# Designing a three-helix minibinder for IF-3

The target was bacterial translation initiation factor IF-3: MAKINLRVNWQIRARKIRVIDVDGKQLGIMTPEEGIRIAEEKGLDLVEVAPHASPPVCRIMDYGKYMYEQKKRAREAKKHRRSAELKEIKLRYDTAEHDYNFKIRHAEEFLRSGKRVKVTVVFRGREIVHTDLGRKMLERVISDLSGVANVEQPPKMDGRTMSTLLSPKPEILREEEGGRDAEDEDE

The starting design was a 67-residue minibinder: SDDEDEARLEELKKELDELADAADKNPDNREKLWNEFFRIFDEFIVLLYESDEEFAKEFESFFEAYQ

Computed backbone of the complex, before any changes:
């Protein structure tokens, strides 16, 4: 488990530091006191970004703004992970052709948008005797989506459901990356 | 997963150390190497915030105090 405490301004303990300006230009090696003065003249902070370097490396930046922006980026990354993590499509062993086609089109859309898809056949009561038909339904789904998906998990029975897990093919992800808007984001 | 996140964090940490060392030793490419360092540093901080509850708690405490 990695821990990091970013030392800022007077928290910096090194005798000498390498200072990088807000624009990325190296200002050279100096004392923390000198680096803080330069940062203060610009209304900014001095932040120790590489404490293990010799000498430690510090950067001049607006620390509060930087950390706020990284928090925002982290929220967006979590949102995209959850959005792309898993969508579920539910079927019955006897799903009618029209409803099947509708649901497969949705599964394809999810896969093309970079989402993993779990396809589940639910058995209720005496329907449990039809597990062979449920398996055939999922095998059909896998075949119908083989152009856009790899099988991450083959059909597997668990309690009263049978499911398979599909992941987008890498080549599909590359094709879609260039500007497709996600229509359904998780709230 | 936690194991995958921790492995990625260690990988990023190694890259940051190597880039800082390279920038120190290579004046001709120093600006380019620092640019790459900070690109990776941004990724490292985002991943830390996402994956390390202690870091996220300290960060949120800092942000509230800073405001």
């Amino acid at each position: 488990m990695a821990k990091i405490n970013l030392r800022v301004n007077w928290q910096i303990r090194a005798r000498k530091i390498r200072v990088i300006d807000v624009d990325g230009k190296q200002l050279g090696i100096m004392t923390p006191e000198e680096g803080i003065r330069i940062a203060e003249e610009k209304g900014l902070d001095l932040v120790e970004v590489a404490p293990h370097a010799s000498p430690p490396v510090c950067r001049i930046m607006d620390y509060g703004k930087y950390m706020y922006e990284q928090k925002k980026r982290a929220r967006e990354a979590k949102k995209h992970r959850r959005s792309a993590e898993l969508k579920e499509i539910k079927l019955r062993y006897d799903t009618a052709e029209h409803d099947y086609n509708f649901k497969i089109r949705h599964a394809e859309e999810f896969l093309r948008s970079g989402k993993r898809v779990k396809v589940t056949v639910v058995f209720r009561g005496r329907e449990i005797v039809h597990t062979d038909l449920g398996r055939k339904m999922l095998e059909r789904v896998i075949s119908d989506l083989s152009g856009v998906a790899n099988v991450e998990q083959p059909p597997k029975m668990d309690g009263r459901t049978m499911s398979t897990l599909l992941s987008p093919k890498p080549e599909i992800l590359r094709e879609e990356e260039g500007g497709r808007d996600a229509e359904d984001e998780d709230e | 997963s936690d194991d995958e996140d921790e492995a990625r964090l260690e990988e990023l940490k190694k890259e940051l150390d190597e880039l800082a060392d390279a920038a120190d030793k290579n004046p001709d490419n120093r600006e380019k190497l620092w640019n790459e360092f900070f690109r990776i540093f941004d990724e490292f901080i985002v991943l830390l915030y996402e994956s390390d509850e202690e870091f996220a708690k300290e960060f949120e405490s800092f942000f509230e105090a800073y405001q």

Binder helix 2 laid W34, F37, F38 and F41 across a largely hydrophobic patch formed by target L6, I20, V49, A50 and V57. Its far end, along with helix 3, met the target helix running from Y63 to R81. Nothing here was measured: every structure and effect came from computational prediction.

## Helix 2 and the polar rim

Introducing D42E into the starting design lowered its predicted affinity. In helix 2, D42 had packed against and hydrogen-bonded to target Y66 while forming a salt bridge with R73. Glutamate kept the bridge but traded Y66 for Q70, suggesting that the shorter acid fitted better.

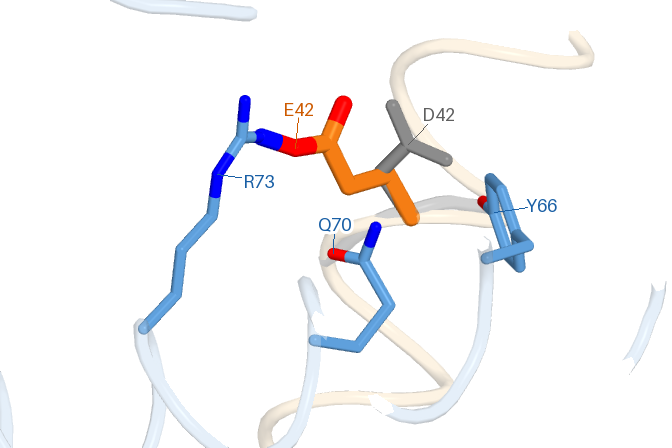
D42E beside target Y66, Q70 and R73, with the old side chain gray, the new one orange and target residues blue. Each close-up shows one of several predicted models, with close polar atoms joined by dashes; the description keeps to bonds found in a majority of the models.

Following F41L, the modelled complex was less stable. F41 had nestled among target L6, V49 and Y66, and with leucine no reliable binding pose emerged. The smaller, branched side chain probably could not fill the ring's space.

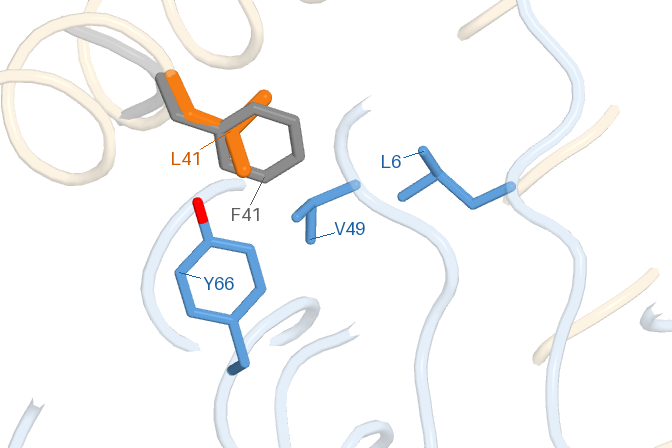
F41L, overlaid on the earlier pose, with target L6, V49 and Y66.

The E54W candidate was predicted to bind less strongly than the current lead, still the starting design. E54, in helix 3, had formed a salt bridge with target K3. Tryptophan gave up that charge pairing, found no lasting partner, and the binder shifted.

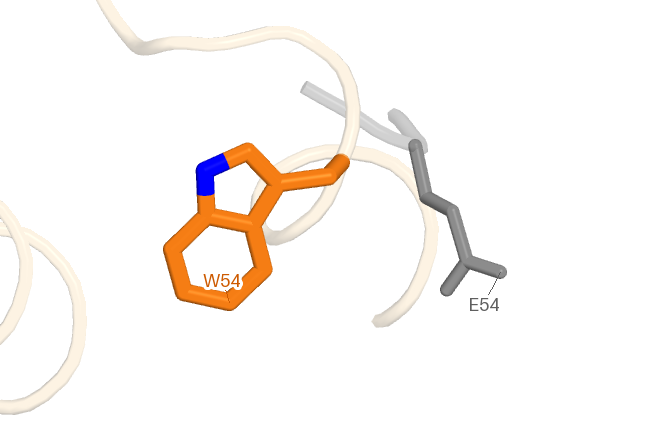
E54W, with no target residue near enough to draw.

D24Q/F38M/E60Y was flagged for a large predicted loss of affinity. It removed the acids that paired with target R18 and K71, plus a ring resting on target I20, V49 and R59. The binder had no dependable pose, and the candidate alone could not show which change was responsible.

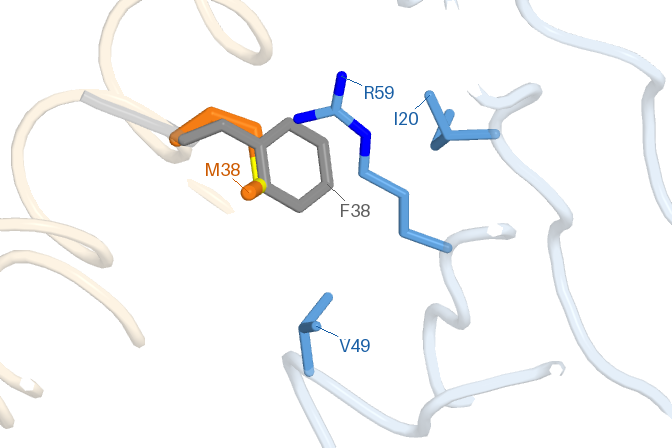
F38M with target I20, V49 and R59.

Introducing F41A also reduced predicted affinity. Alanine made no consistent contact, the binder moved, and its F37 and F44 lost target V49 and I4, respectively. With both smaller replacements faring worse, position 41 appeared to need the ring's bulk.

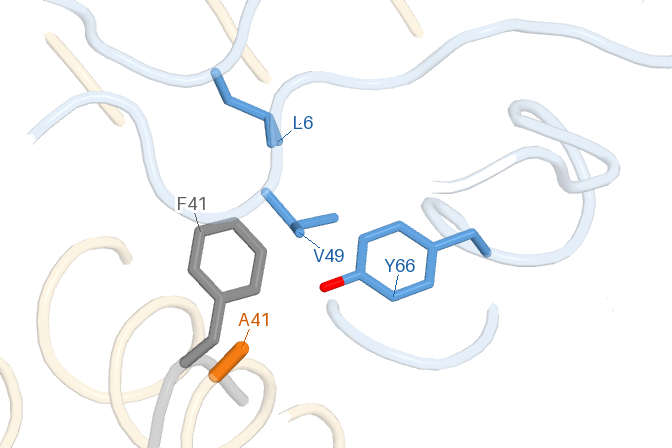
F41A with target L6, V49 and Y66.

Following E50M, the modelled complex was more stable, and this candidate became the current lead. At the end of helix 2, E50 had touched target A74 and formed a salt bridge with R81. Methionine gave up the bridge but lay along A74, A77 and K78. Two alanines and a lysine's hydrocarbon stem offer a nonpolar surface, and covering it plausibly outweighed an exposed ion pair.

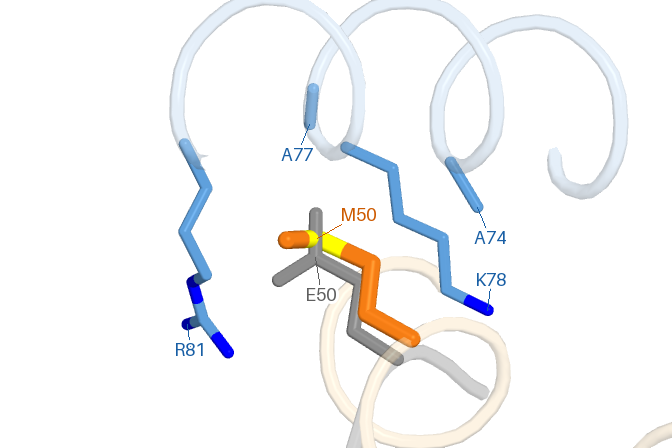
E50M with target A74, A77, K78 and R81.

## Helix 1 and the hydrophobic patch

The D17Y candidate was predicted to bind about as strongly as the current lead. In helix 1, D17 had only grazed target H52, whereas tyrosine packed against it. The binder also shifted and lost its D24 salt bridge to target R18, so gains and losses may have cancelled.

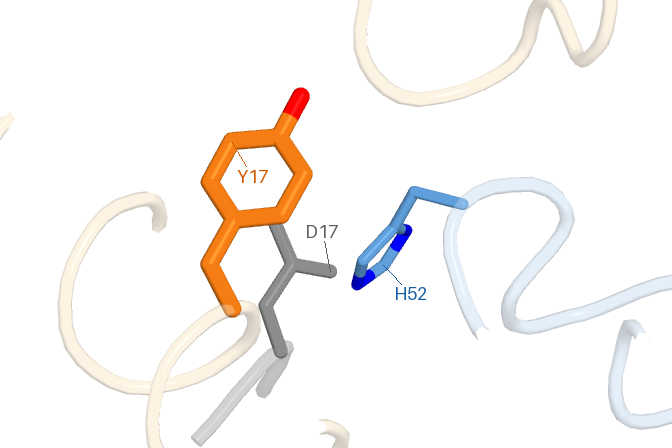
D17Y beside target H52.

F38Y/L47I/F55Q drew a flag for a steep drop in predicted affinity. It added a hydroxyl to the ring over target I20 and V49, reshaped a residue that brushed target R81, and put an amide where F55 had contacted target A2 and M67. No convincing pose remained. Adding polar groups at nonpolar contacts may have been costly, but the changes were not separated.

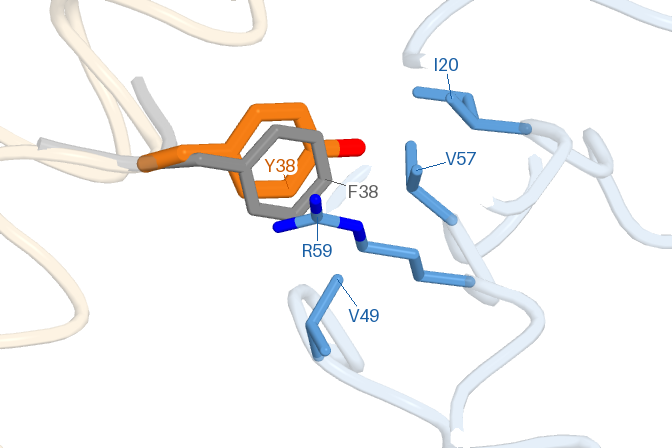
F38Y with target I20, V49, V57 and R59.

## Around the target helix

Introducing F59S left predicted affinity roughly unchanged. In the current lead, this helix 3 ring rested on target Y63 and M67, while serine scarcely reached M67. The ring apparently contributed little overall.

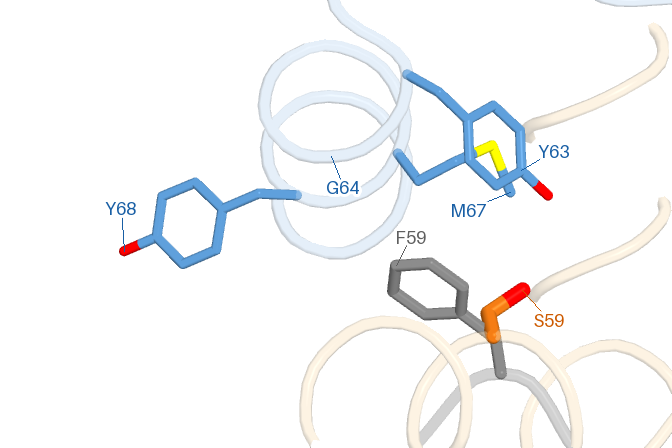
F59S with target Y63, G64, M67 and Y68.

Following F59L, the modelled complex was more stable, giving a new current lead with E50M/F59L. Leucine kept target M67 and let go of Y63. A medium-sized side chain may have fitted more comfortably than the ring while offering more surface than serine, though no new contact explained the gain.

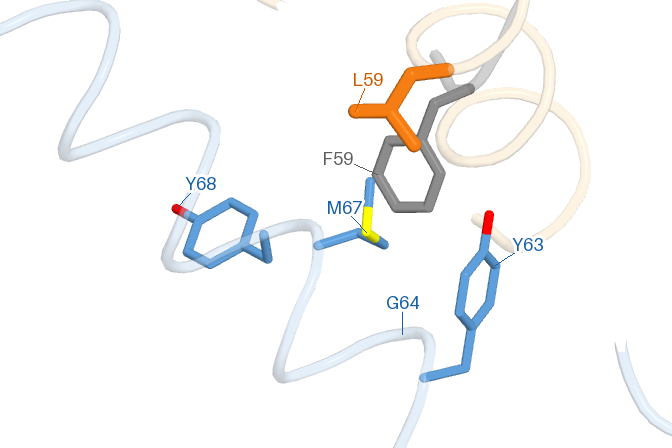
F59L with target Y63, G64, M67 and Y68.

The Y49F candidate was predicted to bind less strongly than the current lead. Binder Y49 had packed against target K71 and A74, and phenylalanine added M67 and Q70. Elsewhere, however, binder M50 lost target K78, F55 lost M67, and W34 lost its hydrogen bond to Q26. Those losses may have mattered more than the missing hydroxyl, which had no identified hydrogen bond to the target.

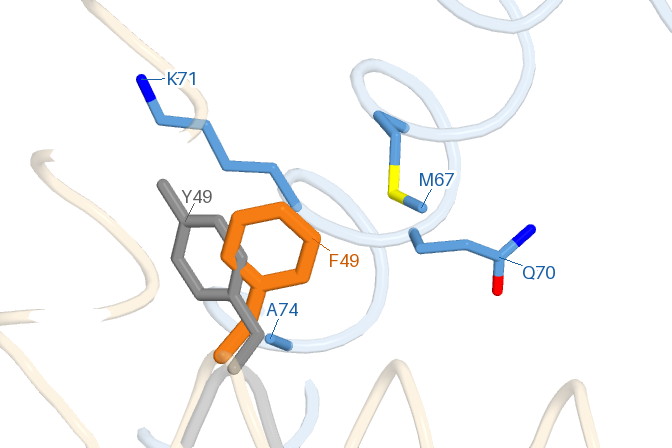
Y49F with target M67, Q70, K71 and A74.

E58I was flagged for a large fall in predicted affinity. E58, in helix 3, had no persistent target contact, yet the isoleucine version could not be placed with confidence. The contacts did not explain this, although a β-branched residue can be less favorable in a helix.

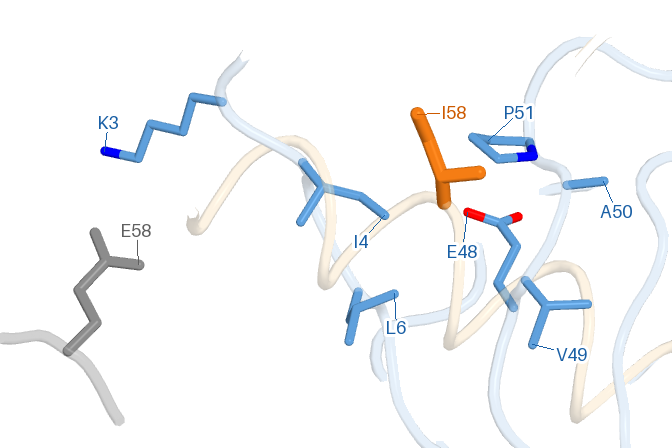
E58I, overlaid on the earlier pose, near target K3, I4, L6 and V49.

Introducing E53P/L59Q/F63V raised predicted affinity, and all three changes joined E50M in the current lead. Binder Q59 kept its packing on target M67 and added a hydrogen bond to target Y63. Binder V63 touched target M67 and Y68, as the larger ring had, and binder Y49 now also reached M67 and Q70. Position 53 stayed clear of the target, but proline often suits the start of a helix. Any of the three could have contributed.

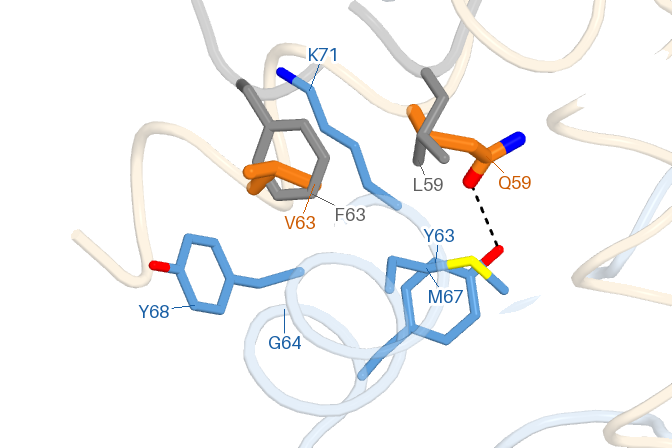
L59Q and F63V with target Y63, G64, M67, Y68 and K71.

## The aromatic face of helix 2

Following D3E/F38M/Y49F, the modelled complex was about as stable as before. Binder position 3 remained off the interface, M38 lost target I20, and F49 lost target A74. Binder W34 picked up target A50, perhaps offsetting some of that.

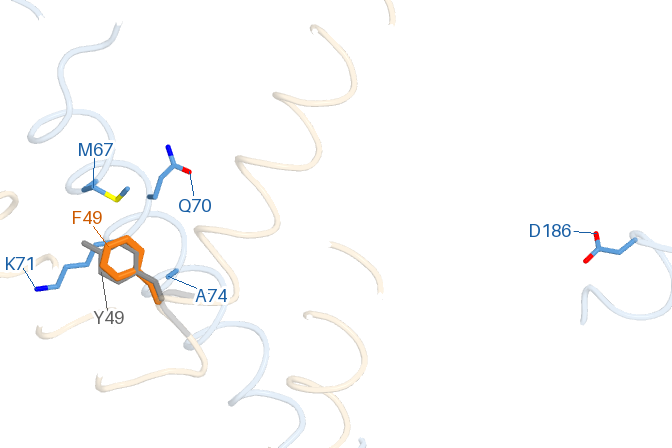
Y49F from D3E/F38M/Y49F, with target M67, Q70, K71 and A74.

With Y49F alone, the candidate was predicted to bind about as strongly as the current lead. The ring held target M67, Q70 and K71 but not A74. The same change had hurt the earlier lead, so its cost seemed to depend on the surrounding sequence.

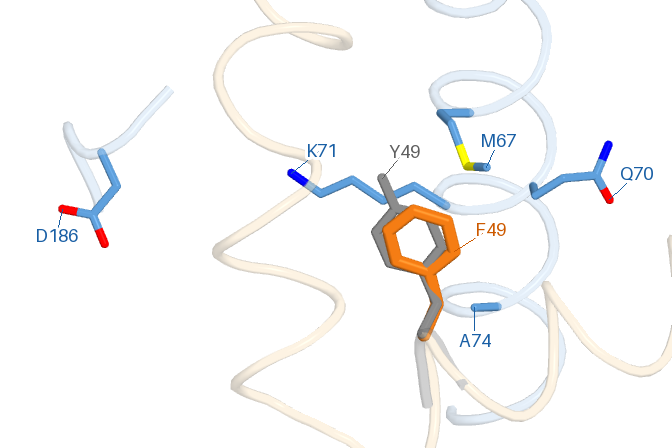
Y49F with target M67, Q70, K71 and A74.

F38M alone was flagged as making little difference to predicted affinity. Methionine retained target V49 and R59 and lost I20, while binder W34 again gained target A50. A flexible hydrophobic chain could apparently replace this ring. That hinted that the earlier D24Q/F38M/E60Y loss involved the two acids, although it arose on a different background.

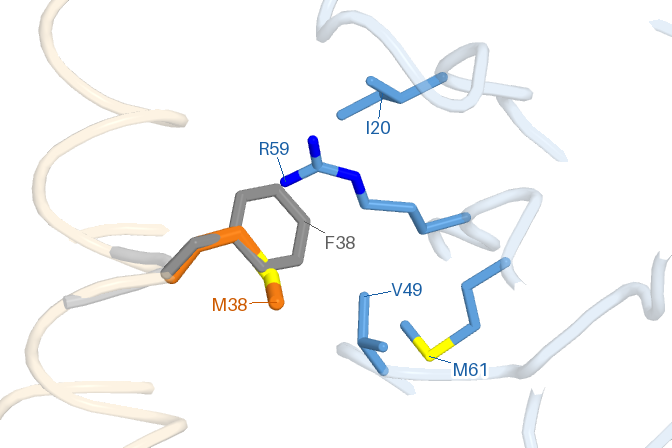
F38M with target I20, V49, R59 and M61.

Introducing D3E/N35R/Y49F kept predicted affinity about level. Binder E3 just brushed target G179, R35 found no steady partner, and F49 kept the tyrosine's contacts. The interface seemed indifferent to this combination, and the current lead stood.

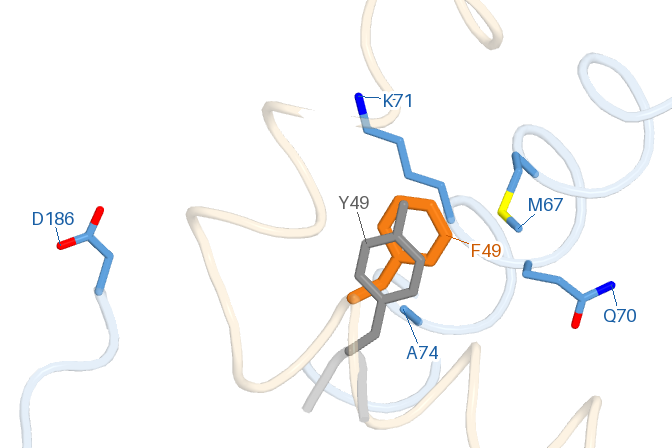
Y49F from D3E/N35R/Y49F, with target M67, Q70, K71 and A74.

## The whole interface

The best design carried E50M/E53P/F59Q/F63V, with a confidently modelled interface and far stronger predicted binding than the start: SDDEDEARLEELKKELDELADAADKNPDNREKLWNEFFRIFDEFIVLLYMSDPEFAKEQESFVEAYQ

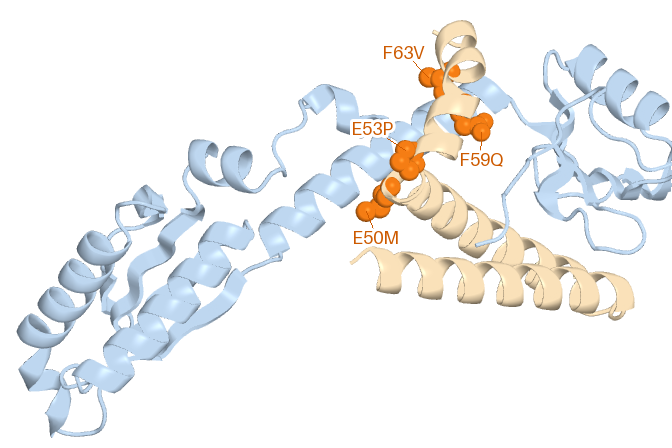
The final complex, with the target pale blue, the binder pale orange and the changed side chains as orange spheres.

The predictions favored a hydrophobic helix 2, with binder W34, F37, F38 and F41 covering the patch around target I20 and V49. Position 41 needed its large ring, whereas 38 accepted methionine. Further along, the models preferred aspartate at binder 42 against target Y66, and methionine at 50 over target A74, A77 and K78. Tyrosine was the safer ring at binder 49.

On helix 3, they favored moderate size near target M67: leucine at binder 59, or glutamine there together with P53 and V63. They argued against shrinking F41, lengthening D42, placing tryptophan at 54 or isoleucine at 58, and making either D24Q/F38M/E60Y or F38Y/L47I/F55Q as a group.